The nanobody covered a largely helical, highly charged surface of a bacterial shikimate kinase. On one side lay a stretch of helix and turn offering an aromatic ring, an arginine and exposed backbone groups. On the other lay a helix with a nonpolar face of alanines and leucine, and between them were several loops and more charged side chains. Nobody measured binding here, and every structure and outcome described came from a model's predictions.

Target sequence: MLAVGTPTGRRRGVWISLIGFMGSGKSTVASLLGERALLPVVDLDREIVRREGAGIGELFRSRGETGFRAAELAALNALAPDADLVVACGGGLVTTPAAVARLRASGCVIWLDAPWETLQTRLAAAAAAGDDRPLLAAGDWEAARALDGARRPLYARAADFRVRTDQTAPEVTARRALTRHVAWQRQRAAVGT

Starting nanobody: QVQLQESGGGLVQAGGSLRLSCAASGNTLSDYIVGWYRQAPGKERELVAGIFSEGVTFYADSVKGRFTISRDNAKNTVYLQMNSLKPEDTAVYYCAVRPSFDGRSRGGYDYWGQGTQVTVSS

Modelled complex:
């Protein structure tokens, strides 16, 4: 299941990339997928924090969305080119065409999807549990719903596969994601022969 | 570090229109979420409308179809066009700026303007 080599003859790494809105289960599924596939997991937000020396909120505040998206793309491009990875992406990465192109060039892109009502329930439960997740003030649910709706076409366009997270345990979702990745690799190998 | 100034409020007859402006210094508004909120006497501050840096807009149900939020990047200004005004729209209207609604910042808006009074008479 090896990726296409680089022009220099070194092996190019193959990624399984997870995209989707906040609350879709990306972090949980990425961890389980990494366990099943025996691959390192990169949480791109944590990588951004390490590289920039500042938290995500601080980066948005000080540099705006433009500056944050530049840092996000830089973190993505800095990942080792020969590493096989599971990459968990932030919900807004799909608004940057160059970032999407980078994901698609490295492997299978999987959209973890759930209906808005499921996303809202999960986000509300996480906030009630005191998790370090965005706490939405009054009116923020309308904003979050509008953003999810506007981004869904972007997720659809970026992804090779859509995997629902709203009807099964995360372990089943991770298994489905791996199955899609393996099928994707086989399809590419068949076309190349 | 962001300073926000609302303008355009005033007295208007029911059914009339007003356009509120939120001008910023210090930061480029198009890189942030900008929201309009309002507060009537004795009531909690409530969402009216907002706009994401990527241009996605959102509205409270009570104003949908009557109010329109927009942005002029050259003037670093966000507008709220308020049509078909009703007496219940009477409030102080506040502009607020938040660094992102990408789901990674906690809490409400970081910077608020001083507010502009809108009064809608019968």
């Amino acid at each position: 299941m090896l990726a296409v080599g680089t022009p220099t003859g070194r092996r190019r790494g193959v990624w399984i990339s997870l995209i989707g809105f906040m609350g879709s289960g990306k972090s949980t599924v990425a961890s389980l997928l990494g366990e099943r596939a025996l691959l390192p997991v990169v949480d791109l937000d944590r990588e951004i924090v390490r590289r920039e020396g500042a938290g995500i909120g601080e980066l948005f505040r000080s540099r705006g969305e433009t500056g944050f998206r530049a840092a996000e793309l830089a973190a993505l491009n800095a990942l080792a080119p020969d590493a096989d990875l599971v990459v968990a992406c932030g919900g807004g990465l799909v608004t940057t065409p160059a970032a999407v192109a980078r994901l698609r060039a490295s492997g299978c892109v999987i959209w973890l999807d759930a209906p808005w009502e499921t996303l809202q329930t999960r986000l509300a439960a996480a906030a009630a549990a005191g998790d370090d997740r965005p706490l939405l003030a009054a009116g923020d649910w309308e904003a979050a719903r509008a953003l999810d709706g506007a981004r869904r076409p972007l997720y659809a366009r970026a992804a090779d596969f859509r995997v629902r997270t709203d009807q099964t345990a995360p372990e089943v979702t991770a298994r489905r994601a791996l199955t899609r990745h393996v099928a994707w690799q086989r399809q590419r190998a068949a076309v190349g022969t | 570090q962001v300073q926000l100034q609302e303008s355009g409020g005033g007295l208007v007859q029911a059914g009339g229109s007003l356009r509120l402006s939120c001008a910023a210094s210090g930061n480029t508004l198009s890189d942030y979420i900008v929201g309009w909120y309002r507060q009537a006497p004795g009531k909690e501050r409530e969402l009216v409308a907002g706009i994401f840096s990527e241009g996605v807009t959102f509205y409270a149900d009570s104003v949908k179809g009557r109010f329109t939020i927009s942005r002029d990047n050259a003037k670093n200004t966000v507008y709220l066009q308020m049509n078909s005004l009703k007496p219940e729209d009477t409030a102080v209207y506040y502009c607020a700026v938040r660094p992102s609604f990408d789901g990674r910042s906690r809490g409400g808006y970081d910077y608020w303007g001083q507010g502009t009074q809108v009064t809608v008479s019968s």

Residues are numbered sequentially along each chain, without an antibody numbering scheme. At the start, the binder's CDR1 lay against target residues R61 to T66, and CDR2 reached from target E65 to the helix carrying A143, L147 and R151. CDR3 lay between them, covering target F60 and forming salt bridges on both sides. Each candidate was made from the best design so far, the template, and compared with it.

The first candidate, Y32S in CDR1, was predicted to destabilize the complex severely. The binder's Y32 had packed against target R61 and G64 and hydrogen-bonded to the backbone of R61. Serine keeps a hydroxyl but has neither the ring nor the reach, and the model could no longer place the nanobody with confidence. The tyrosine probably helped fix CDR1 on this turn.

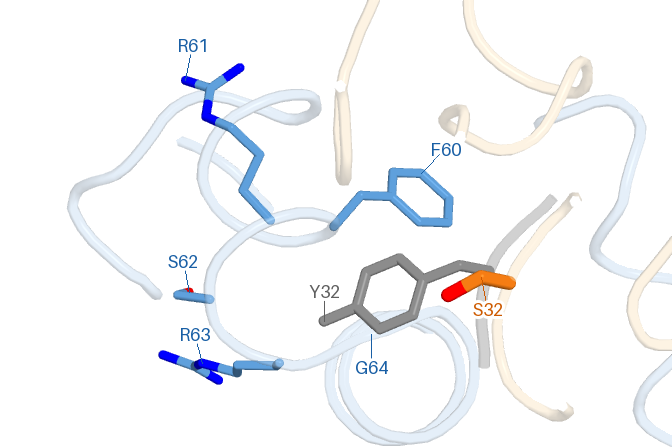
Y32S beside target residues F60 to G64, with the old side chain in gray, the new one in orange and the target's residues in blue. Each close-up shows one of several predicted models, with close polar atoms joined by dashes; the text goes by what most predictions agree on, which may be fewer bonds.

Y32P, at the same position, came out far behind in the prediction. Again no reliable binding mode emerged. Proline cannot supply the tyrosine's hydrogen bond to the target R61 backbone or its broad packing face, and it constrains the loop as well. Since serine had also fared badly, the missing tyrosine was the simplest explanation.

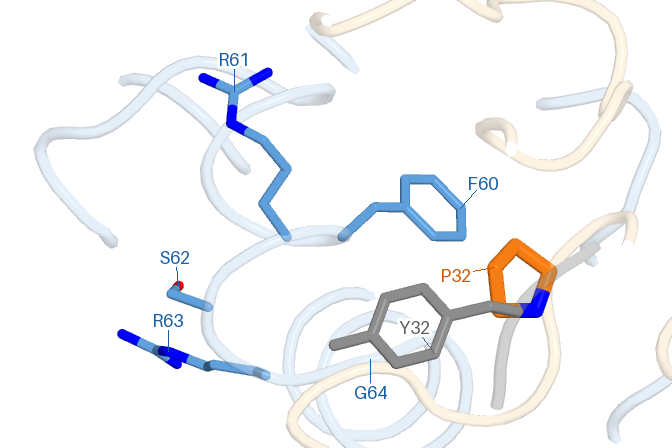
Y32P and target residues F60, R61, S62, R63 and G64.

With R98A, at the base of CDR3, the nanobody was more likely to bind, by the model. The arginine had formed a salt bridge with target D140, whereas the alanine made no persistent contact, so the contacts did not explain the gain. An exposed salt bridge can be worth little once desolvation and the ordering of a long side chain are paid for. This candidate became the template.

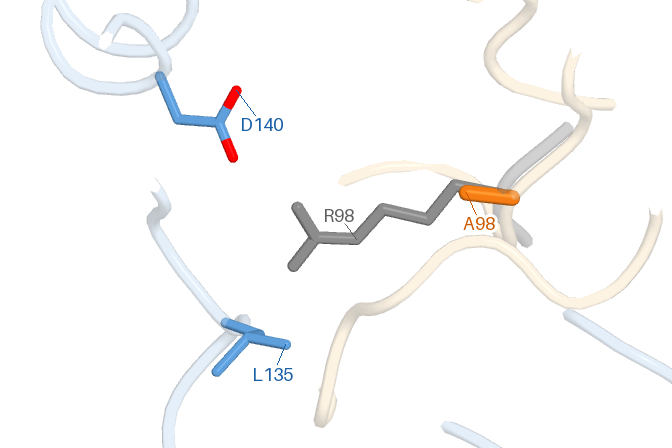
R98A with target residues L135 and D140.

Two CDR3 changes made together, S100G and R106F, were predicted to stabilize the complex. The binder's S100 had packed against target F60 and, in this template, hydrogen-bonded to E65, while the glycine only grazed them. R106 had merely brushed target D132 and R133, but the phenylalanine packed against L135. A ring on an exposed leucine is a plausible source of the gain, though glycine may also have let the loop settle differently, and neither change was tested alone. Both were carried forward with A98.

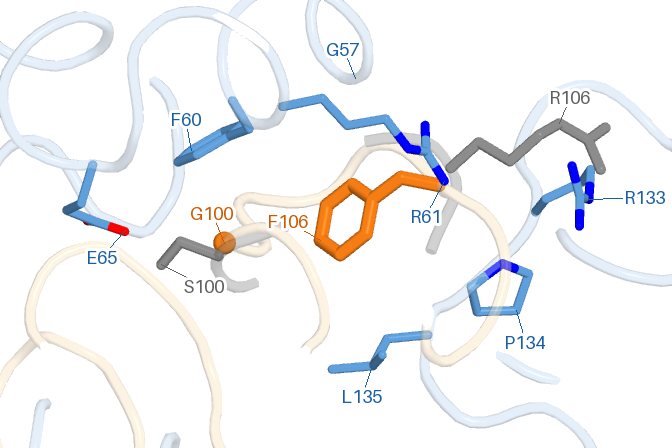
S100G and R106F among target residues that include F60, E65, R133 and L135.

D31S, back in CDR1, was expected to reduce affinity sharply. The aspartate had packed against target G64 and T66 and hydrogen-bonded to both the side chain and the backbone of T66. Serine retained only the backbone-to-backbone bond with target E65. Farther off, the binder's F101 picked up target F21, but its D102 lost the salt bridge to R151. A carboxylate is well suited to accepting hydrogen bonds near the start of a helix, and the short, neutral serine apparently could not stand in for it.

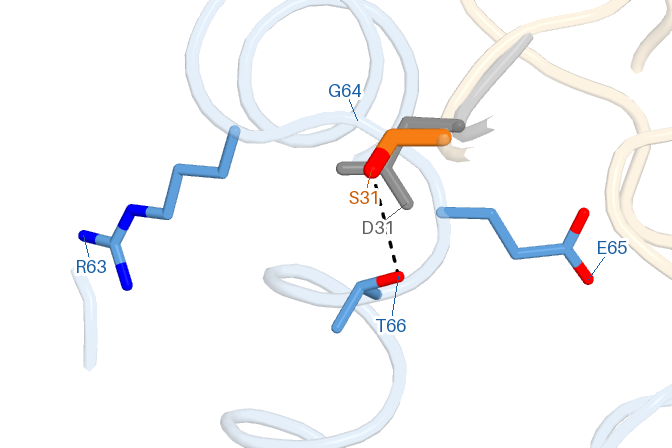
D31S against target residues R63, G64, E65 and T66.

A candidate combining Y32E with F106G was much less likely to bind, by the model. It gave up the tyrosine's hold on target R61 and G64 along with the phenylalanine's packing on L135, and its position on the target became uncertain. Glutamate might seem a natural partner for R61, but the tyrosine had been packing on that residue and bonding to its backbone, a job that opposite charge alone would not do. The share of F106G in the loss could not be separated out.

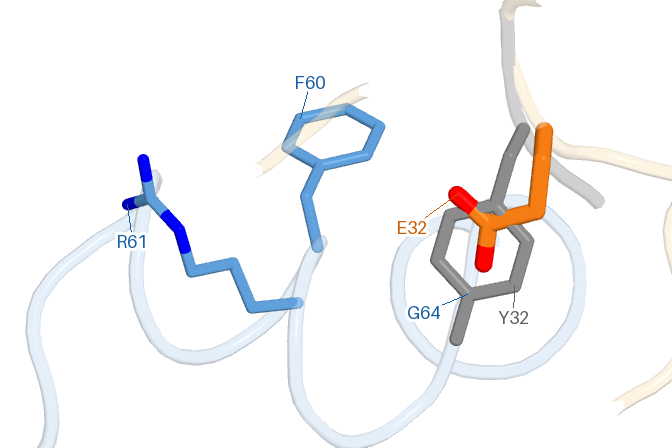
Y32E near target F60, R61 and G64, with the variant laid onto the earlier design's pose.

D31E came out about level with the template in the prediction. Glutamate preserved the packing on target G64 and T66, the hydrogen bonds to T66 and the backbone pairing with E65, and it added a further bond to the E65 backbone. Set beside the serine result, this suggested that the site wanted a carboxylate and could accommodate either length. The template kept D31.

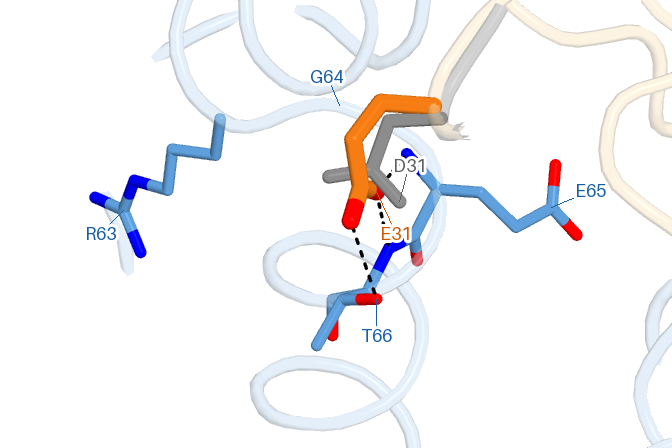
D31E alongside the target stretch from R63 to T66.

Y32R, paired with G103H in CDR3, was predicted to destabilize the complex. Arginine still hydrogen-bonded to the backbone of target R61 but lost the ring's packing on R61 and G64. The binder's G103 had scarcely touched target M22, whereas histidine packed against I56 and G57, and D31 drew into closer contact with target E65. The loss was smaller than with the earlier replacements of Y32, perhaps because the hydrogen bond survived, although the histidine may also have compensated.

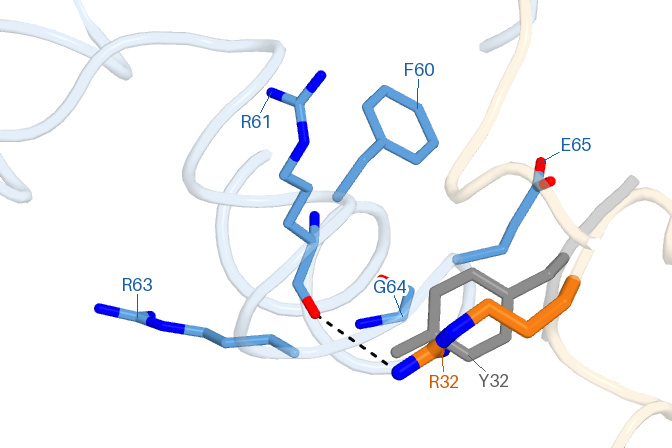
Y32R with target residues F60, R61, R63, G64 and E65.

Together, F52Y in CDR2 and R104I in CDR3 were expected to reduce affinity greatly. The binder's F52 had rested on target A143 and L147; tyrosine kept A143 and hydrogen-bonded to D140 but left L147. Position 104 moved from target I56 to M22, L136 and A144, and the whole nanobody shifted. Its E54 gained packing on target T95 and R151, and its F58 on E142, while packing was lost between Y32 and target R61, S53 and target E65, and E54 and target L147. Either change could have driven the shift, and the new contacts evidently did not make up for the old ones.

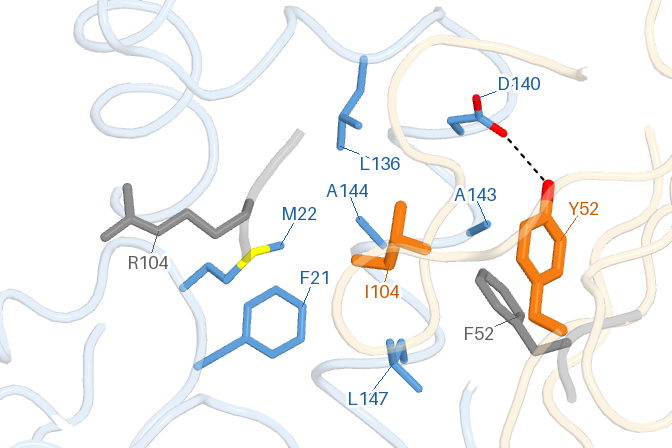
F52Y and R104I, with the old binder laid onto the new pose, among target residues including M22, L136, D140, A143, A144 and L147.

The candidate carrying Y32I and P99Q fell far behind in the prediction. Isoleucine made no lasting contact with the target, suggesting that hydrophobicity alone could not replace the tyrosine. In CDR3, P99 had packed on target F60 and R61, and glutamine kept only R61. The binder's D31 gained packing on target E65, but its E54 came off L147 and its D102 lost the salt bridge with R151. Both changes thinned the contacts on the same small patch, so neither could be blamed alone.

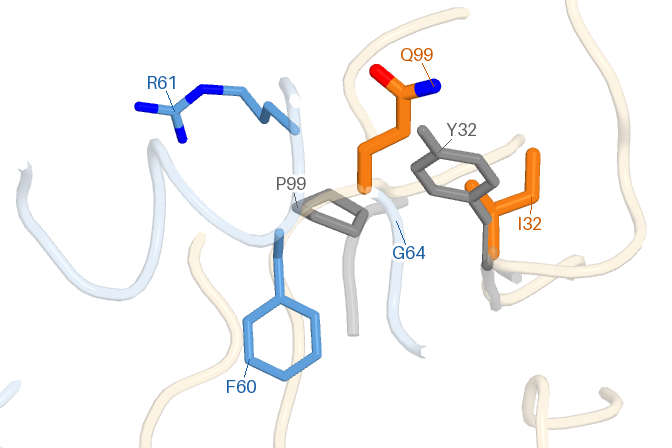
Y32I and P99Q facing target residues F60, R61 and G64.

G107P, in CDR3, left predicted affinity essentially unchanged. The glycine had only skimmed target R133, and the proline made no consistent contact. This position seemed peripheral enough to accept a rigid residue without cost or benefit, and the template stayed as it was.

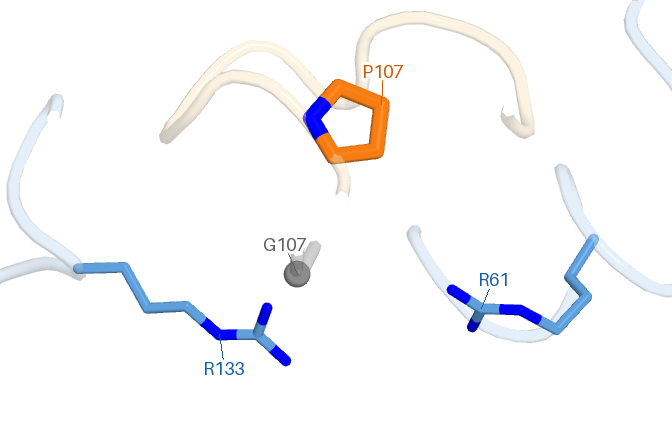
G107P with target residues R61 and R133.

With F52I and G103R, the nanobody was far less likely to bind, by the model. No dependable pose was found, so there were no new contacts to read. The branched isoleucine may have covered target A143 and L147 poorly compared with a flat ring, or the long, charged arginine may not have fitted where glycine had sat near M22.

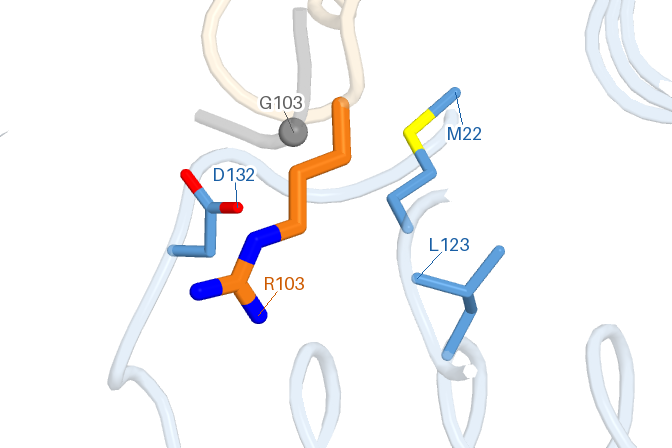
G103R in the vicinity of target residues M22, L123 and D132.

E54W, in CDR2, was predicted to destabilize the complex heavily. The glutamate had packed on target L147 and formed a salt bridge with R151, despite lying close to the like charge of E65. Tryptophan would remove that repulsion and offer more nonpolar surface, yet the model found no convincing placement for the binder. The lost charge pair, the bulk of the indole or both were probably responsible.

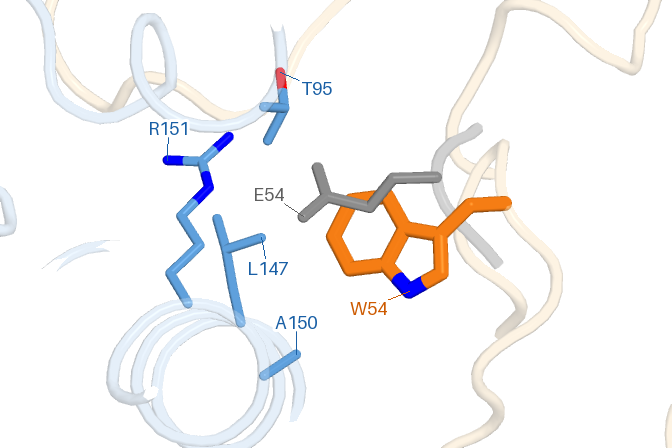
E54W next to target residues T95, L147, A150 and R151.

The reversion A98R came out roughly even with the template in the prediction. The salt bridge to target D140 returned, the binder's F58 gained packing on E142, and its R104 came near the like charge of target R133. The earlier advantage of alanine was therefore not evident once G100 and F106 were present, and may have depended on the rest of the loop. In neither setting did the salt bridge bring a net gain, and A98 was retained.

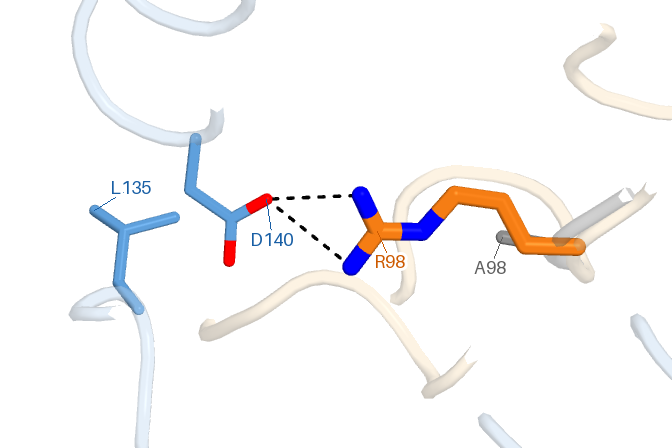
A98R shown with target L135 and D140.

S53Q, in CDR2, was expected to reduce affinity. The serine had both packed against and hydrogen-bonded to target E65, and glutamine kept only the packing. Although the binder's D31 gained a bond to the E65 backbone, its Y32 lost both the hydrogen bond and the packing with target R61. The longer side chain seemed to disturb the neighboring CDR1, and the change was dropped.

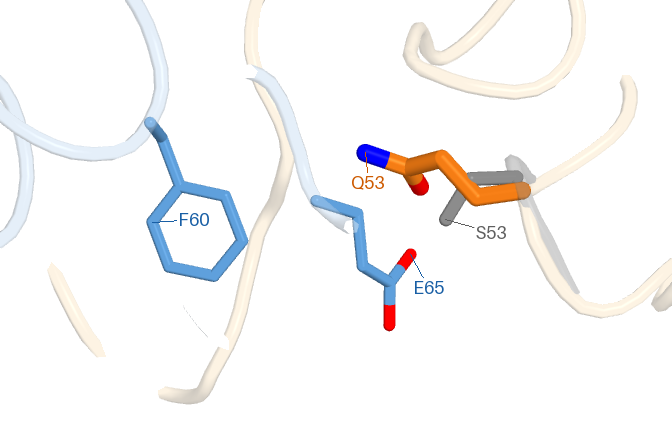
S53Q beside target residues F60 and E65.

The best design overall carried R98A, S100G and R106F, all in CDR3. It came out far ahead of the starting nanobody in the prediction, though the modelled interface was only moderately confident.

Final nanobody: QVQLQESGGGLVQAGGSLRLSCAASGNTLSDYIVGWYRQAPGKERELVAGIFSEGVTFYADSVKGRFTISRDNAKNTVYLQMNSLKPEDTAVYYCAVAPGFDGRSFGGYDYWGQGTQVTVSS

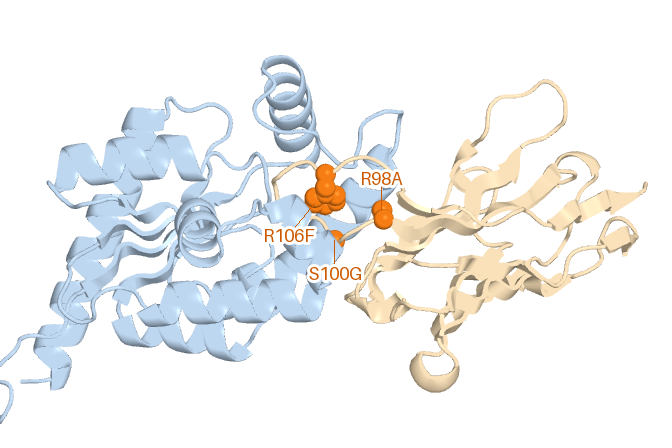
The whole final complex, with the target in pale blue, the binder in pale orange and the side chains that differ from the start as orange spheres.

For this surface, the predictions favored a firm hold on the target stretch from R61 to T66. That meant a tyrosine at binder position 32 to pack on R61 and G64 and bond to the backbone, a carboxylate of either length at 31 for T66, and a small hydrogen-bonding serine at 53 for E65. On the opposite helix they favored glutamate at binder position 54 to pair with target R151. Phenylalanine at 52, on target A143 and L147, also looked worth keeping, though it was only ever changed alongside another residue.

In CDR3, the favored design had proline at 99 against target F60 and R61, and glycine at 100 together with phenylalanine at 106, whose ring lay on target L135. The binder's D102 formed salt bridges with target R69 and R151, and its D110 with R61, but neither was varied. Positions 98 and 107 tolerated the alternatives tried. The predictions argued against replacing Y32, removing the acid at 31, lengthening the side chain at 53 or putting a bulky aromatic at 54, and against assuming that an extra salt bridge or hydrogen bond would improve the design.